Side-chain changes in a minibinder against the ribonuclease P protein

The target was the protein component of ribonuclease P from Gammaproteobacteria: MSSSLAHSVRITNAKEFAHVFKKGFHSQSKFWKIVANDSGNGFSRLGLAISKKEYKRAVDRNLFKRLARETFRKNQDNLDHLDFVVMAKKSKSKNNSELTLDLITLMKNAKTKAKTQ

The starting design was a minibinder of 73 residues: DFEKDFKKFVEEFVKELMKKGPNPEDEDFDEMKKEMLLAMAKKYTGDKKEQQKLKEKGLKVYKETVEEMKANN

Backbone model:
Amino acid sequence: MSSSLAHSVRITNAKEFAHVFKKGFHSQSKFWKIVANDSGNGFSRLGLAISKKEYKRAVDRNLFKRLARETFRKNQDNLDHLDFVVMAKKSKSKNNSELTLDLITLMKNAKTKAKTQ
Amino acid sequence: DFEKDFKKFVEEFVKELMKKGPNPEDEDFDEMKKEMLLAMAKKYTGDKKEQQKLKEKGLKVYKETVEEMKANN
């Protein structure tokens, strides 16, 4: 079967994207910033905002986007049906394993905070 | 009025983004911008040639609105 689940789990509507920013829980780590909000659905979704302000080279932004998508895909059933917007922070270090671990830890902590409401 | 309505929509979207750091002109928003333009143009006309004219106007409105909001920040 098609792997088109990735398309259906993207936040592509501007109103929905802005809604996450407006209502969501904001959190950050060494390498990432996220906003998380209840999706209102039976699955989690991912939006990306990897800014030129943090990484001017497209190759660097594409690395962060690829890592974010892969991290989300591998863990999506364990992210408690949240909408995530993922942003990057400026850093000198770009070790892929470190970036990935940092992101999943951050996303799972958002799940913990959403549960305590 | 298409331009007025679209400008207001862009202002609401950009306001939330700029407070949190993202640049509304980053490529991550290209597809989203296209969807905003198409959805808004469809509210005004079913004719595809007119929709395209409205989308072209809306691209200019988007850019000008972002520039205005950056200047006021």
């Amino acid at each position: 079967m098609s792997s088109s689940l990735a398309h259906s789990v993207r936040i592509t509507n501007a109103k929905e994207f802005a809604h996450v920013f407006k209502k969501g829980f904001h959190s950050q780590s060494k390498f990432w910033k996220i906003v998380a909000n209840d999706s209102g659905n039976g699955f989690s979704r991912l939006g990306l905002a990897i800014s030129k302000k943090e990484y001017k080279r497209a190759v660097d932004r594409n690395l962060f986007k690829r890592l974010a998508r892969e991290t989300f895909r591998k863990n999506q059933d364990n992210l408690d049906h949240l909408d995530f917007v993922v942003m990057a922070k400026k850093s000198k270090s770009k070790n892929n394993s470190e970036l990935t671990l940092d992101l999943i830890t951050l996303m799972k902590n958002a799940k913990t905070k959403a549960k305590t409401q | 009025d298409f331009e007025k309505d679209f400008k207001k929509f862009v202002e609401e979207f950009v306001k939330e983004l700029m407070k949190k750091g993202p640049n509304p002109e980053d490529e991550d928003f290209d597809e989203m911008k296209k969807e905003m333009l198409l959805a808004m143009a469809k509210k005004y006309t079913g004719d595809k040639k007119e929709q395209q004219k409205l989308k072209e106007k809306g691209l200019k409105v988007y850019k000008e609105t972002v520039e205005e909001m950056k200047a006021n920040n």

The site combined a nonpolar patch on the target, around A14, F17 and F21, with a loop running from A49 to K53 and two basic helix residues, R61 and K65. The binder faced it with its first two helices and the loop between them. All structures and binding outcomes described here were computed, not measured. Each trial changed the binder that was best at that point, called the template, and was compared with it.

Trial 1 combined P22->I and M32->I. P22, in the binder's loop, had touched target F21, A49 and M87, while M32, in helix 2, lay against target T12, N13, A14 and F17. The pair gave a large predicted loss. The variant could not be placed reliably, and the effects of the two changes could not be separated.

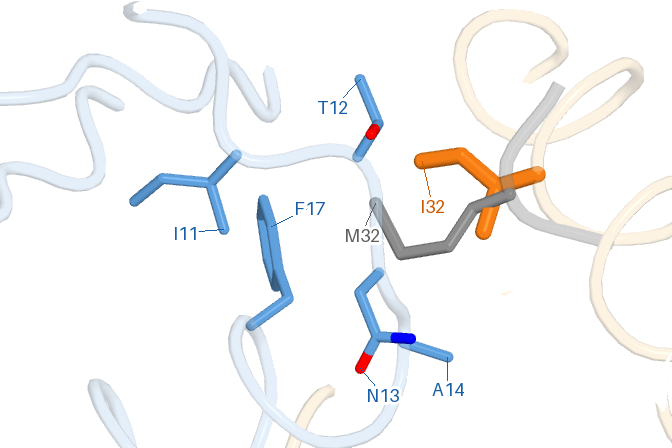
M32->I overlaid on the template's pose, with the old side chain gray, the new one orange, and target T12, A14, F17 and their neighbours blue. In every panel, a dashed line is a polar contact in that particular model; the text follows the consensus of the predictions, so the two can differ.

Trial 2 made E35->K at a helix 2 glutamate that only grazed target T12 and N13. Predicted binding was greatly reduced, and no dependable complex emerged. Such faint contacts do not explain this, though a positive charge may be unwelcome near so basic a target.

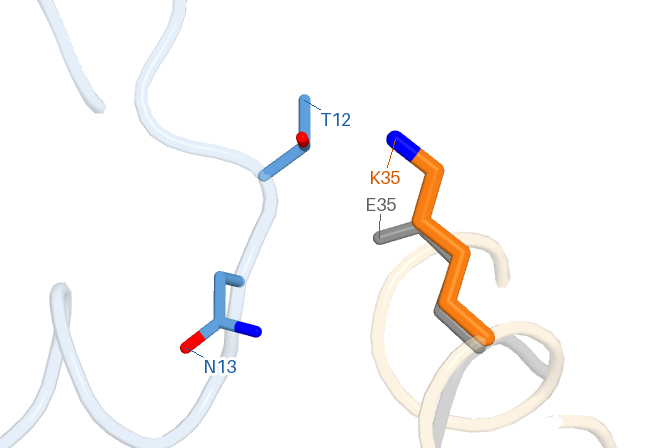
E35->K overlaid on the template's pose, near target T12 and N13.

In trial 3, E27->A removed a helix 2 carboxylate that formed salt bridges with target R61 and K65. This was predicted to be very damaging. The binder's position became uncertain, probably because alanine cannot pair with either charge.

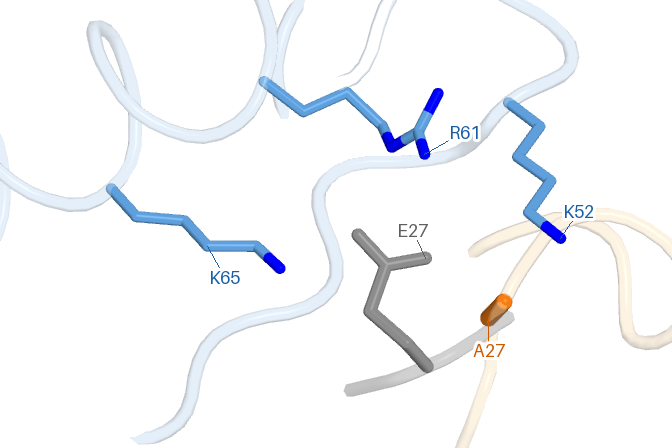
E27->A overlaid on the template's pose, with target K52, R61 and K65.

Trial 4 made E16->V in helix 1, where the glutamate had rested against target K22. Predicted binding improved, and this became the template. Valine touched target A18 and F21 as well as K22, and binder E31 gained a contact with target T12. A compact nonpolar group seems to suit this edge of the hydrophobic patch.

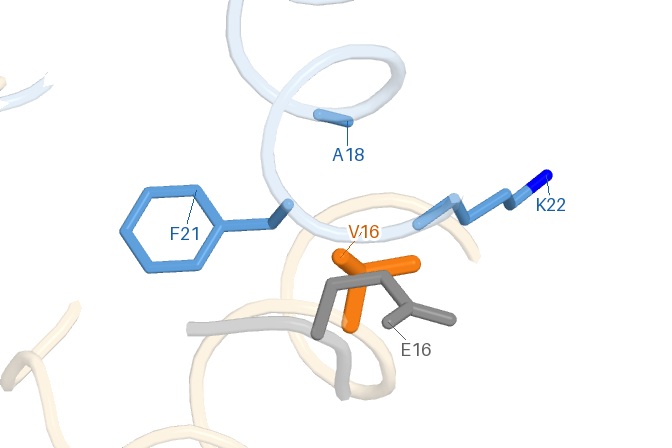
E16->V beside target A18, F21 and K22.

In trial 5, F29->D replaced a helix 2 ring that leaned on target F17. The result was a large predicted loss. No trustworthy arrangement was found, plausibly because a carboxylate gives up aromatic packing and is costly to bury.

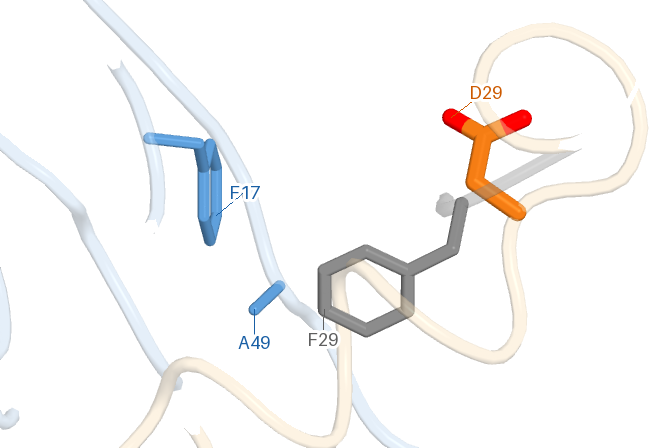
F29->D overlaid on the template's pose, with target F17 and A49.

Trial 6 made K20->N at the end of helix 1, where lysine had reached target F21 and H26. Predicted affinity was much higher, and the change was carried forward. Asparagine touched only F21, and binder L17 lost its own contact with that ring. The shorter, neutral side chain may have relieved an awkward approach to target H26.

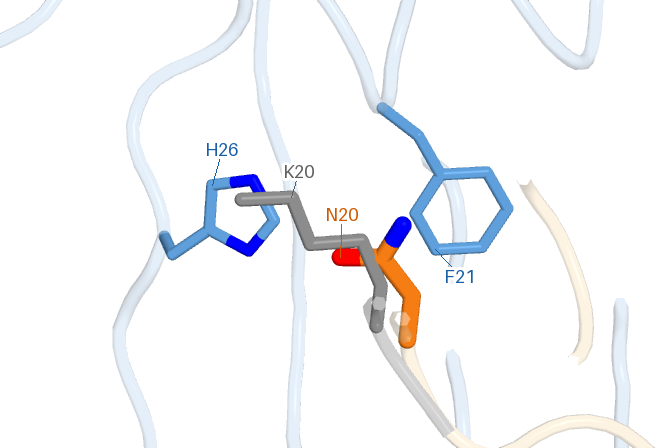
K20->N beside target F21 and H26.

Trial 7 changed the same position, N20->M, replacing the asparagine next to target F21. Predicted affinity was much lower. Methionine reached target F21 and H26 as lysine had, and binder L17 again met target F21. Since methionine is uncharged, length seems a likelier fault than charge for both long residues.

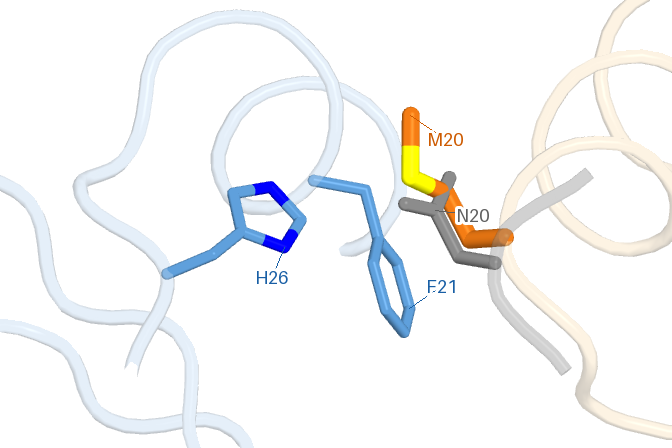
N20->M beside target F21 and H26.

Trial 8 paired M32->I with E35->N. In the template, methionine touched target T12, A14 and F17, and glutamate skimmed target T12 and N13. There was a predicted gain, and both changes entered the template. Isoleucine kept methionine's partners, while asparagine hydrogen-bonded to the backbone of target T12. Binder F9, F13 and L17 also gained contacts with target A14, F17 and F21, respectively. The new bond or closer seating may have helped, but neither change can be credited alone. The result also cast suspicion on P22->I in trial 1, although the background differed.

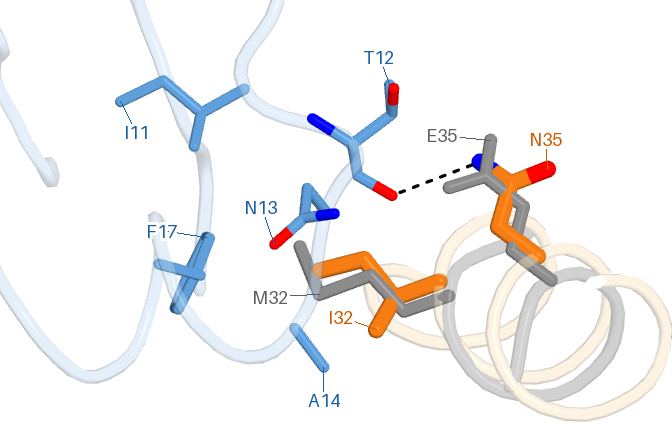
M32->I and E35->N with target T12, N13, A14 and F17.

Trial 9 combined P22->V, at the proline touching target F21, A49 and M87, with F29->M, at the ring touching target F17. Predicted binding was about unchanged, so the template was kept. Valine held F21 and A49 but not M87, and methionine still met F17. Binder L17 lost target F21 and binder D26 lost its bond to the target K52 backbone, while binder N35 added a hydrogen bond to target T12. These nonpolar substitutes apparently preserved enough packing.

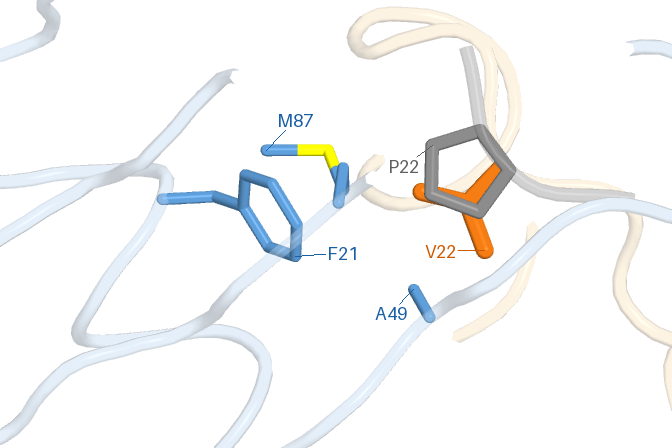
P22->V among target F21, A49 and M87.

In trial 10, I32->Y put an aromatic ring where isoleucine had met target T12, A14 and F17. Predicted binding was sharply reduced. Tyrosine kept those partners, added target N13 and hydrogen-bonded to the backbone of target I11. Binder F29 gained target A49, while binder E31 lost target T12. The contacts do not readily explain the loss, though the ring's bulk may have strained the fit.

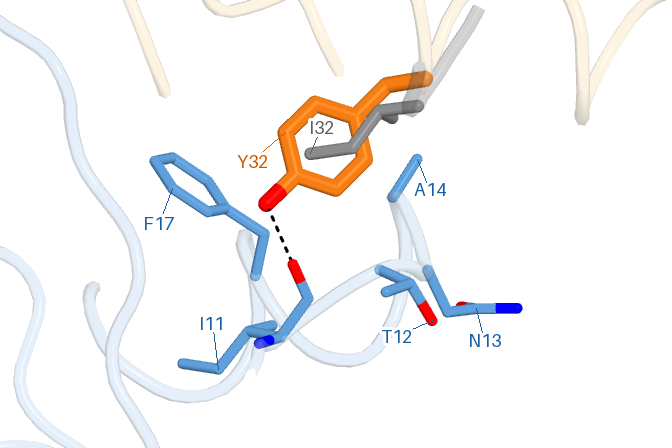
I32->Y with target I11, T12, N13, A14 and F17.

Trial 11 made L17->K in helix 1, where leucine sat against target F17 and F21. The change was predicted to be highly damaging. No clear binding mode remained, most likely because it brought a charge up against two nonpolar rings.

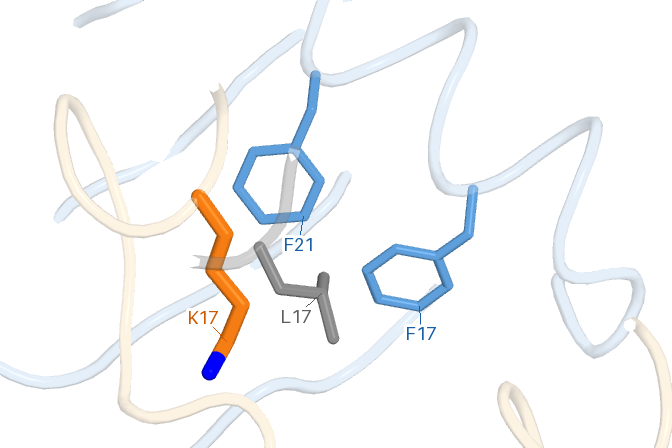
L17->K overlaid on the template's pose, with target F17 and F21.

Trial 12 made A39->E at a helix 2 position with no consistent target contact. This was predicted to be tolerated, with no real gain, and was not kept. Glutamate only brushed target N13, suggesting that the position lies at the margin of the interface.

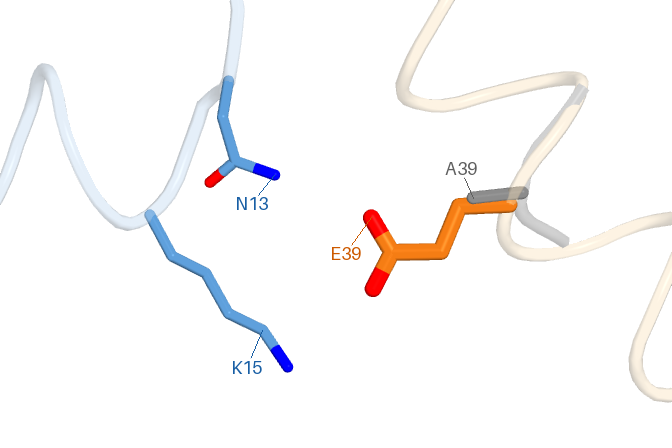
A39->E near target N13 and K15.

In trial 13, F9->S removed a helix 1 ring that touched target A14 and K15. Predicted binding was essentially unchanged, and the template stood. Serine made no lasting contact, so the ring's packing probably contributed little.

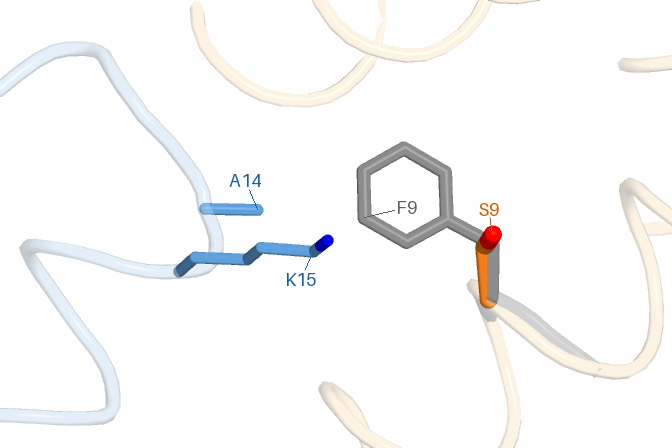
F9->S near target A14 and K15.

Trial 14 made E31->Q in helix 2. The glutamate had a hydrogen bond to target H7, a salt bridge with target R10 and a contact with target T12. Predicted affinity stayed about level, and glutamate was retained. Glutamine kept only the T12 contact, while binder N35 gained a hydrogen bond to that threonine. The lost polar links may have been worth little in competition with water.

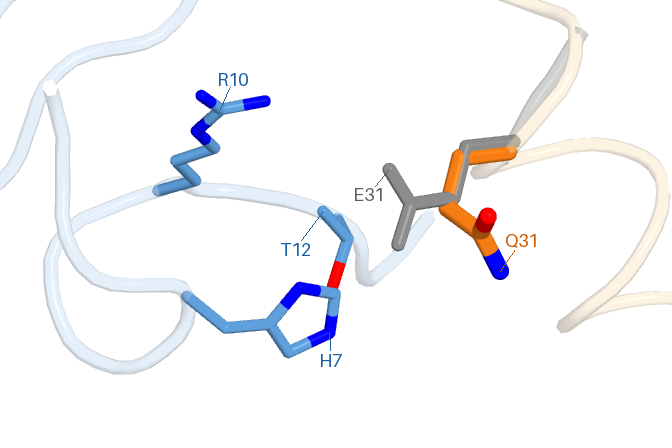
E31->Q with target H7, R10 and T12.

Trial 15 joined N20->M, next to target F21, with I32->S, at the residue touching target T12, A14 and F17. A large predicted loss followed, with no reliable placement of the binder. Serine probably left the nonpolar patch poorly covered, but N20->M had already been unfavorable alone, so serine's share is unknown.

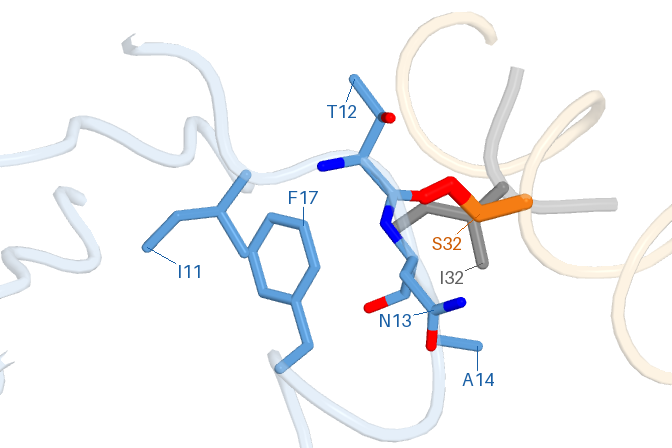
I32->S overlaid on the template's pose, with target T12, A14 and F17.

In trial 16, E27->N put a shorter, neutral amide in place of the glutamate bridging target R61 and K65. Predicted binding was strongly reduced. Asparagine found no stable partner, and binder D26 lost its packing against target S51 and its bond to the target K52 backbone, although binder F29 gained target A49. Together with the alanine result, this suggests a need for glutamate's charge, its reach or both.

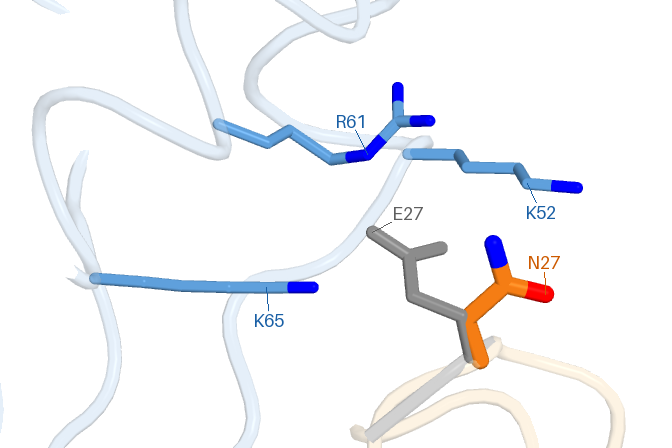
E27->N with target K52, R61 and K65.

Trial 17 made D26->A in the binder's loop. The aspartate had nestled against target S51, hydrogen-bonding to it and to the backbone of target K52. Predicted affinity was far lower. Alanine made no persistent contact, so the aspartate probably served to fasten the two loops together.

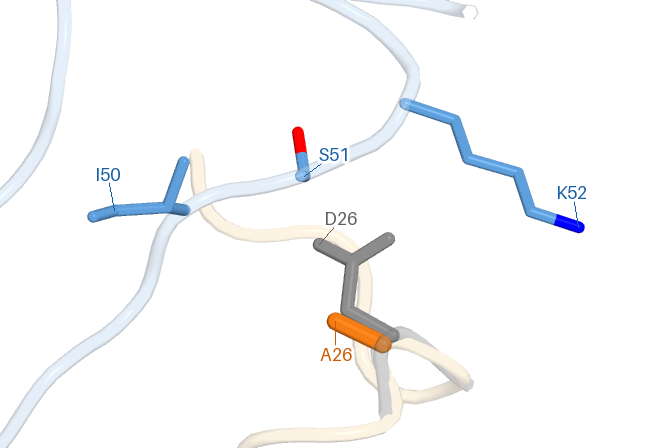
D26->A beside target I50, S51 and K52.

Trial 18 combined P22->K, at the proline against target F21, A49 and M87, with E27->R, at the glutamate paired with target R61 and K65. Together they were predicted to be severely damaging. Lysine left F21 but kept A49 and M87, adding a hydrogen bond to the A49 backbone and a salt bridge with target E54. Arginine had no steady partner. Binder F29 and N35 gained contacts, while binder F9, L17 and D26 lost some. Charge reversal at position 27 is the likelier cause, given the other changes there, but lysine was not tested alone.

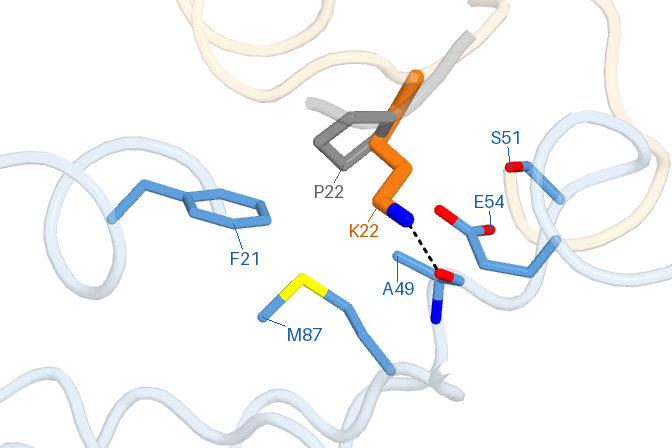
P22->K with target F21, A49, S51, E54 and M87.

The best design overall came from trial 8 and carried E16->V, K20->N, M32->I and E35->N. It had a confidently modelled interface and a large predicted gain over the start, with this sequence: DFEKDFKKFVEEFVKVLMKNGPNPEDEDFDEIKKNMLLAMAKKYTGDKKEQQKLKEKGLKVYKETVEEMKANN

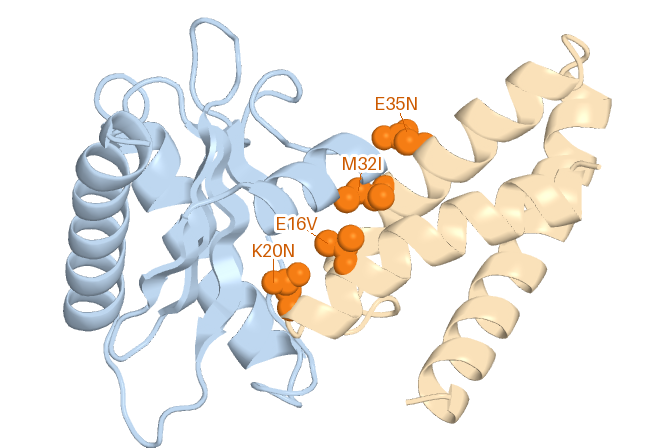
The whole final complex, with the target pale blue, the binder pale orange and the side chains that differ from the start as orange spheres.

Against this target, the predictions favor a binder that sets acidic anchors beside a nonpolar face. The anchors are binder E27, paired with target R61 and K65, and binder D26, hydrogen-bonded to target S51 and the K52 backbone. Binder D28 also bridged to target K65 but was never varied. The nonpolar face covers target A14, F17, A18 and F21, using binder V16, L17, P22, F29 and I32. Valine at 22 and methionine at 29 were tolerated together. A short, neutral asparagine is favored at binder position 20, and asparagine at 35 is favored in company with I32.

The predictions argue against removing either anchor, putting lysine at binder position 17 or 35, aspartate at 29 or tyrosine at 32, or extending a long side chain from position 20 toward target H26. Binder positions 9, 31 and 39 each accepted the one substitution tried and appear to allow more freedom.